User: The target is the acyl carrier protein from Corynebacterium.

Target sequence: MIPNSTNTPETPDDARTGMLTTLVGILSDVGGVSAEDITTTARLREDLAISSLNLIEAVVRVEDAFGVRIEDADVQGFTTTGDIVDFLEANRSETVT

Starting binder: MSPEDLKVAEQMKEVAVKLWRLLEEIEDEEELRKLLREGIEYFTRKAKKYPRLREAFELKADGLREGLREGTLDSVRTAFDYVINN

Folding the sequences together gives this model.
Amino acid sequence: MIPNSTNTPETPDDARTGMLTTLVGILSDVGGVSAEDITTTARLREDLAISSLNLIEAVVRVEDAFGVRIEDADVQGFTTTGDIVDFLEANRSETVT
Amino acid sequence: MSPEDLKVAEQMKEVAVKLWRLLEEIEDEEELRKLLREGIEYFTRKAKKYPRLREAFELKADGLREGLREGTLDSVRTAFDYVINN
């Protein structure tokens, strides 16, 4: 098993990129959307055609992956992929479990 | 049941809770019916993907179908509450 210690984010840009990569994987898997279409400006509903149910599942998986809680009011502000990343940057605890 | 199936079951319980909250908040009848149909399709697909959880997912899909037929959420509430925790 190869340790990942050399890939620990050192800067805010590295941490954001890691969060975006993980989020893109979740949205792609849940929504059946090509990862290359999932950009920070892509609108979840209008551009990516993510259904309400797929968004709900994505939120649940994001909570598990990042150890955060996402309230219904927070979801109302998620228009683009970037909105979710911005939320994660603002709310992610340093410790991963 | 496998560790993967247990994780899926827990995640889908959370999905069901969030879906229920959305259904309760929708005032527009067309939007409500659309979300009910989406939910039926969603849990039907999950039942096929996770055969060991089929009964639980089919019960949720059935409750949503009944809600669509009845125009009320009583059957949805029963299906979502009864199968997993009651």

Reply: All structures and binding effects discussed here are predicted rather than measured.

User: I can only afford mutations that improve binding. Does L19V/G39D qualify?

Reply: No, predicted binding falls sharply. The binder's L19 rests against target L53, which G39 grazes, and the mutant has no reliable docking position. Shortening one side chain and adding charge beside that leucine may both hurt.

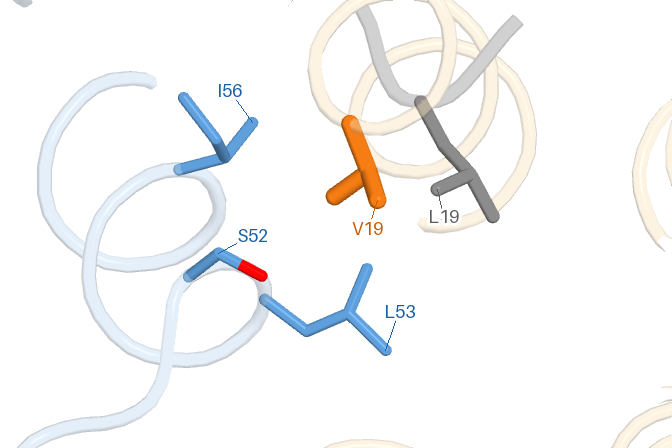
L19V near target S52, L53 and I56, with the old side chain gray, the new orange and target residues blue. Only one of the repeated predictions is pictured each time, with dashes for its possible hydrogen bonds; the text goes by what most predictions agree on, which may be fewer bonds.

User: Does E14R/L35P lower binding?

Reply: Yes, it is predicted to. Like E14, R14 touches target V60, but it adds a hydrogen bond to that residue's backbone and salt bridges to E63 and D64. Proline at 35 loses a light touch on target S52 and L53 and may distort binder helix 2, outweighing those gains.

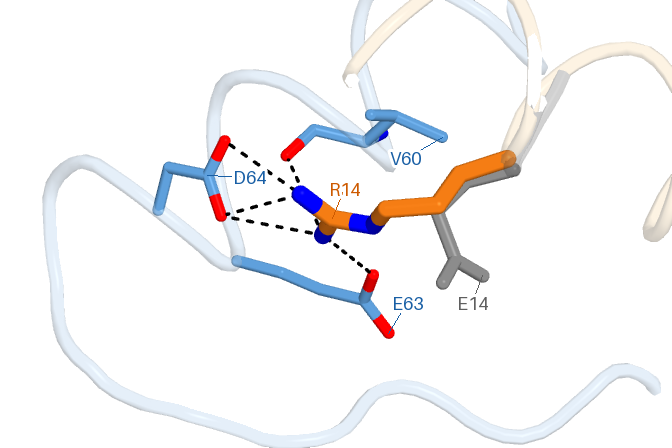
E14R with target V60, E63 and D64.

User: True or false: K18E/L35A/Y42N binds about as well as the starting design.

Reply: False; it is predicted to be far worse, with no trustworthy placement. Binder K18 pairs with target E63, which glutamate would repel. Y42 covers target L53 and hydrogen-bonds to E57, probably beyond asparagine's reach. Neither can be blamed separately from L35A.

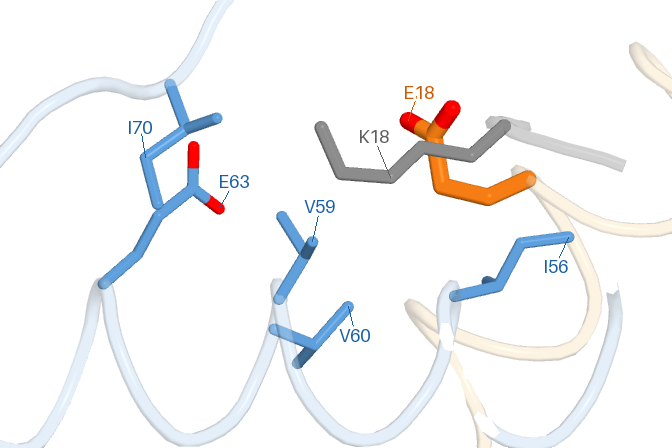
K18E with target I56, V59, V60, E63 and I70.

User: I need something at least as good as the start. Does E14R/E25S clear that bar?

Reply: Yes, it surpasses it in the predictions and becomes the best design so far. R14 again bridges to target E63 and D64, while S25 removes a negative charge near target D72. Both suit this acidic surface. Binder K18 also gains contact with target V59 and a hydrogen bond to the I70 backbone.

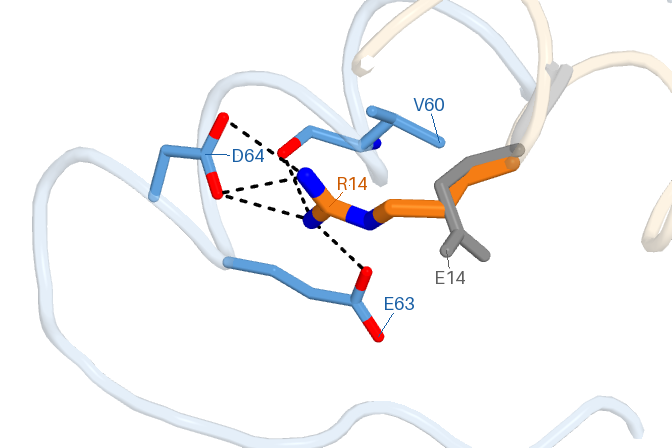
E14R beside target V60, E63 and D64.

User: Building on that, is M12R/Y42I an improvement?

Reply: No, computed binding drops steeply. Binder M12 lies against target E57, but R12 finds no lasting partner. I42 touches target L53 and N54 but loses tyrosine's packing and hydrogen bond with E57. Binder V15 and L19 lose contacts too, suggesting a shifted fit.

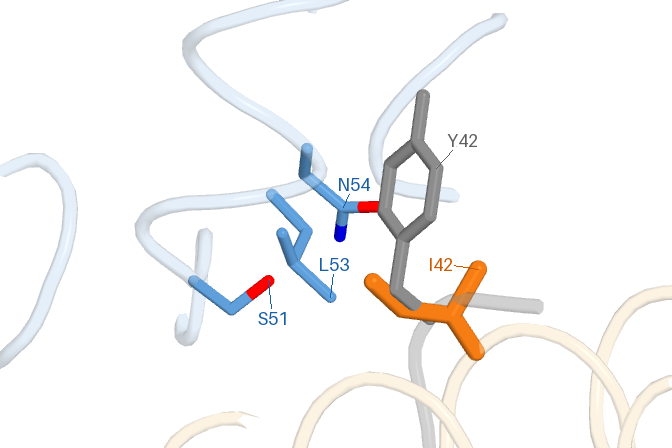
Y42I with target S51, L53 and N54, the old binder overlaid on the new pose.

User: Does binding go down with Q11Y/K34R/R45K?

Reply: Yes, the modelled binding weakens. Binder Q11 touches target V60 and hydrogen-bonds to D64; the bulkier tyrosine trades these for E57 and R61, perhaps a poorer fit. Neither of the other new side chains holds a steady contact.

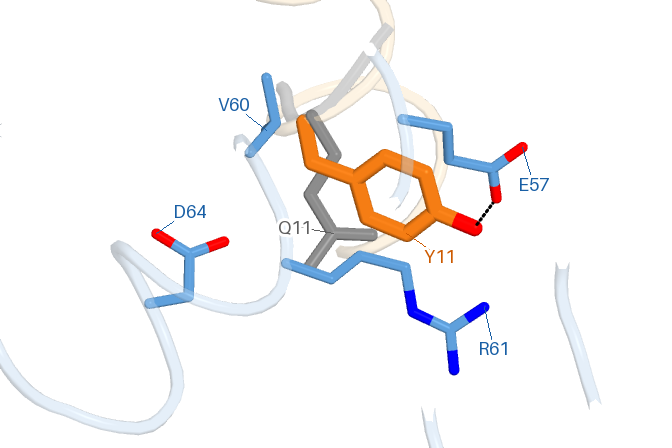
Q11Y with target E57, V60, R61 and D64.

User: Q11R/V15I/K18R and the best design so far bind about equally. True or false?

Reply: True, as predicted. I15 keeps valine's contacts with target I56, E57 and V60. R18 adds a salt bridge to target D72 but leaves V59 and V60. R11 pairs with target D64 yet approaches positive R61, so gains and losses may cancel.

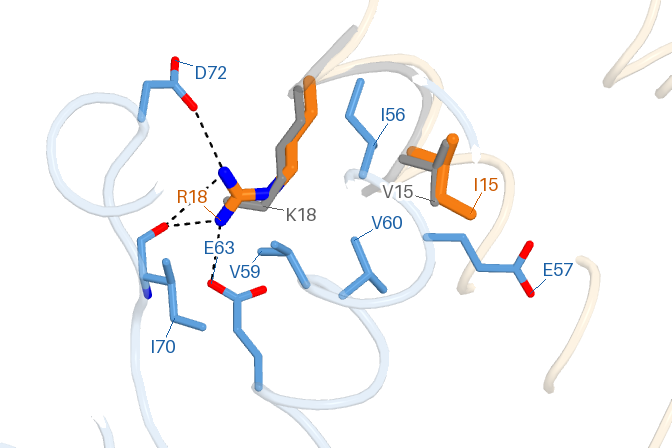
K18R and V15I with target I56, E57, V59, V60, E63, I70 and D72.

User: Does K18R/L19T/K60L at least match the best design so far?

Reply: It is predicted to beat it, and is carried forward. R18 bridges to both target E63 and D72, keeping I56, V59 and the I70 backbone bond. T19 still touches target L53, now joined by binder F43, while binder position 60 stays off the interface. Arginine's reach plausibly helps, but no design tests it alone.

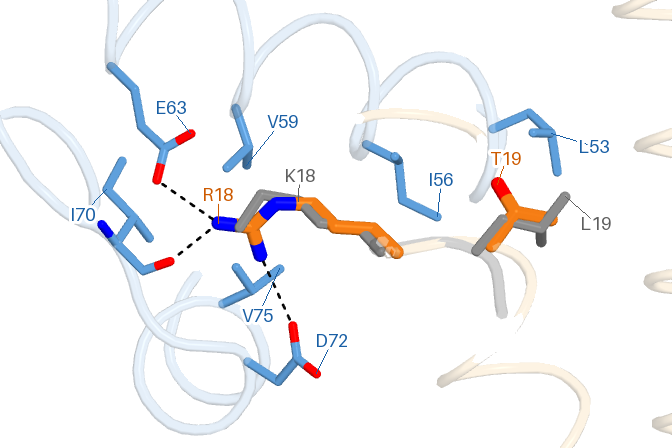
K18R and L19T with target L53, I56, V59, E63, I70, D72 and V75.

User: Does L22Q/Y42I/F43Y qualify as a gain?

Reply: No, expected binding declines. Q22 gains a hydrogen bond to target S52, but I42 gives up target E57, and binder positions 19 and 43 lose target L53. The new bond apparently cannot repay those losses.

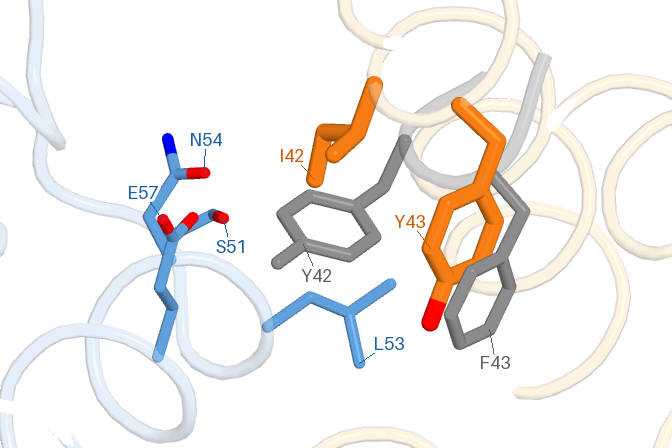
Y42I and F43Y with target S51, L53, N54 and E57.

User: Is binding reduced by Q11L/R14E/L22A?

Reply: No, the prediction stays about level. E14 loses the salt bridges to target E63 and D64, L11 loses the D64 hydrogen bond, and A22 drops only a faint contact. Positions 11 and 14 still touch target V60, and binder K7 now pairs with D64, which may compensate.

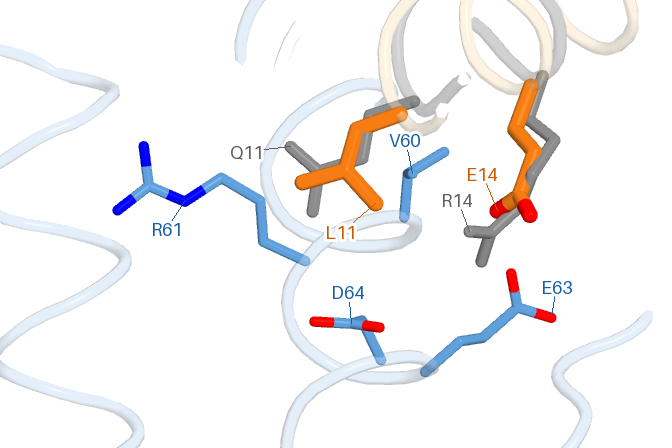
Q11L and R14E with target V60, R61, E63 and D64.

User: My claim is that T19K/L35D leaves binding about unchanged. Is that true?

Reply: No, the model has it binding worse. K19 still touches target L53, while D35 loses its slight contact there. Contacts change little, but charges probably make poor neighbors for that hydrophobic side chain.

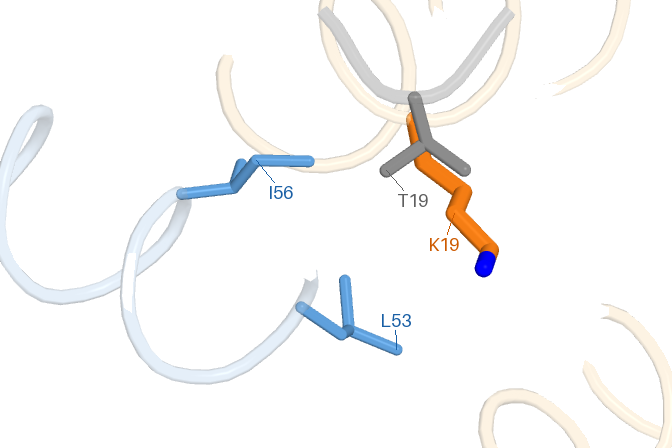
T19K with target L53 and I56.

User: Is A9S/M12R/V15I at least as good as the best design so far?

Reply: Yes, it roughly matches it in predicted binding, without replacing it. Binder positions 9 and 12 have no steady target contact before or after, and I15 preserves the packing on target I56, E57 and V60.

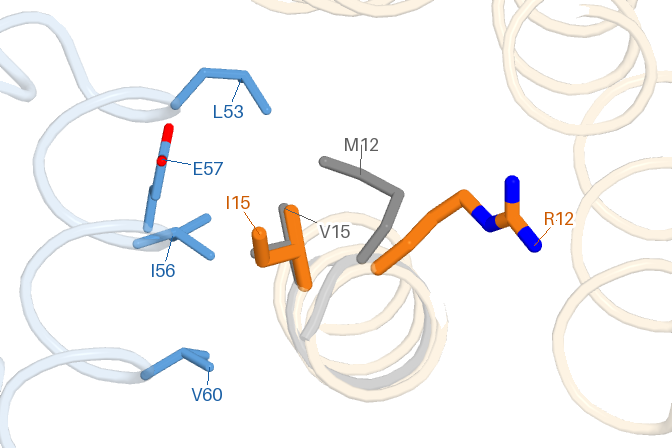
V15I and M12R with target L53, I56, E57 and V60.

User: Would V15K/L22I earn its place by improving binding?

Reply: No, predicted binding is far weaker, although K15 adds a salt bridge to target E57 and I22 settles against target I56. Lysine's charge sits by hydrophobic I56 and V60, where shedding water may cost more than the bridge returns.

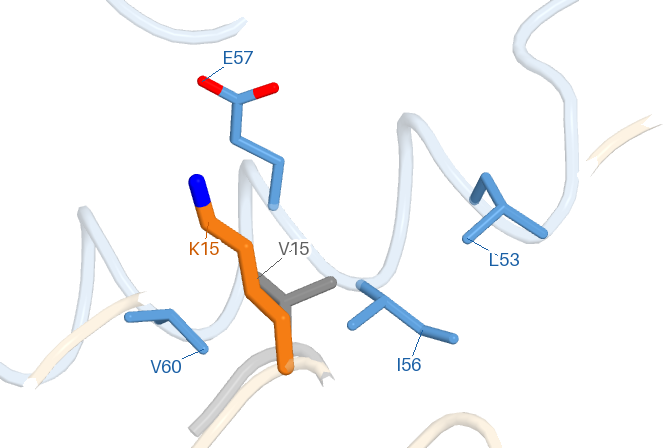
V15K with target L53, I56, E57 and V60.

User: Does R18I/Y42E weaken binding?

Reply: Yes, computed binding goes down. I18 keeps only target I56, losing V59, both salt bridges and the I70 backbone bond. E42 still touches target L53 but replaces the hydrogen bond to E57 with a likely repulsion.

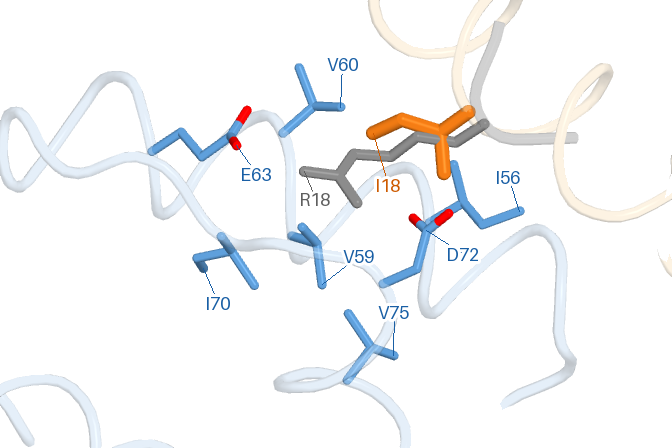
R18I with target I56, V59, V60, E63, I70, D72 and V75.

User: True or false: E10S/K46E binds about like the best design so far.

Reply: True, the predictions are similar. S10 removes a negative charge near target D64, while E46 turns a salt bridge with target E57 into a like-charge pairing. These may offset each other, or both may matter little.

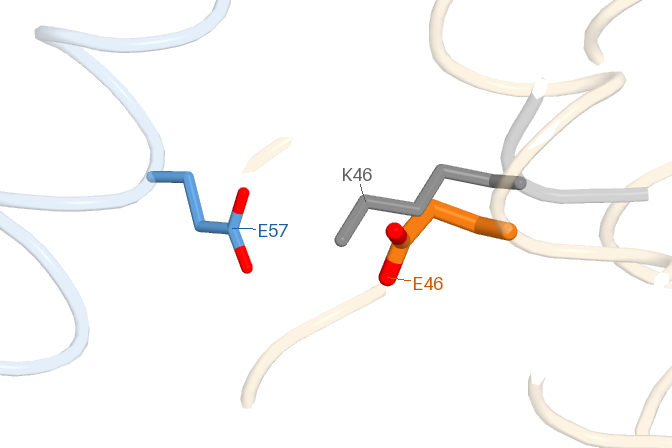
K46E with target E57.

User: Does R14Y/R21H/F43L hold up against the best design so far?

Reply: No, predicted binding falls far short. Y14 keeps target V60 but loses its backbone bond and the E63 and D64 bridges. H21 loses target D72, and L43 leaves target L53. Since R14 was replaced earlier without a clear penalty, its lost bridges alone probably don't explain this.

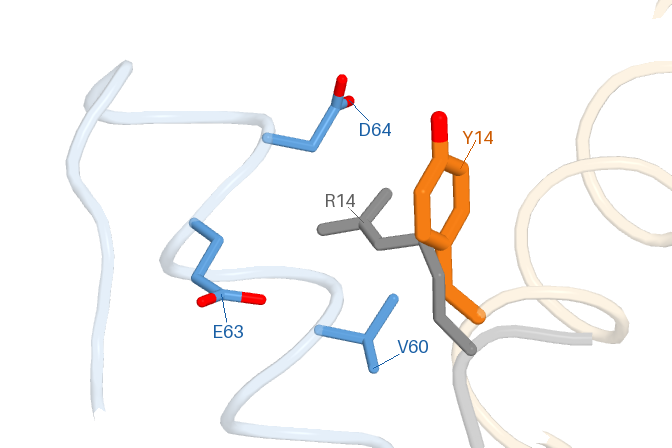
R14Y with target V60, E63 and D64.

User: Which design is best overall?

Reply: The one carrying E14R/K18R/L19T/E25S/K60L, predicted to bind far better than the start.

Final sequence: MSPEDLKVAEQMKRVAVRTWRLLESIEDEEELRKLLREGIEYFTRKAKKYPRLREAFELLADGLREGLREGTLDSVRTAFDYVINN

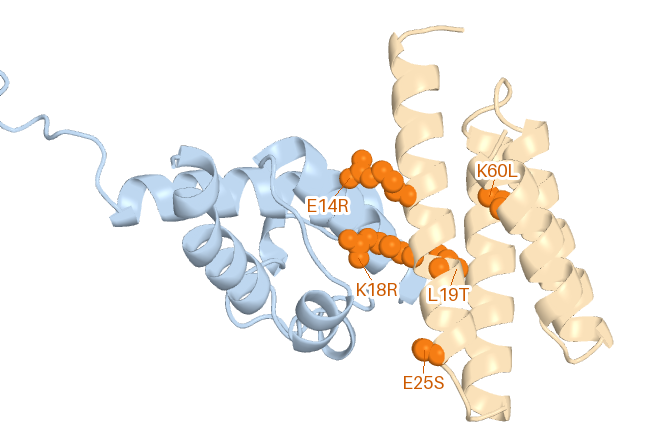
The final complex, target pale blue and binder pale orange, with side chains that differ from the start as orange spheres.

User: What does this target want from a binder?

Reply: The predictions favor uncharged packing against target L53, I56 and V60, bordered by positive side chains facing E63, D64 and D72. In binder helix 1, that means valine or isoleucine at 15, an uncharged residue such as threonine at 19, and arginines at 18 and 21. Arginine also suits 14, though it appears replaceable. In helix 2, they favor Y42 spanning target L53 and E57, with F43 beside L53. Binder positions 9, 10, 12 and 46 look more tolerant.

They disfavor charge at binder 15, 19, 35 or 39, losing the positive charge at 18, replacing Y42, and proline within helix 2. Because mutations always come in groups here, each single-position preference remains an inference.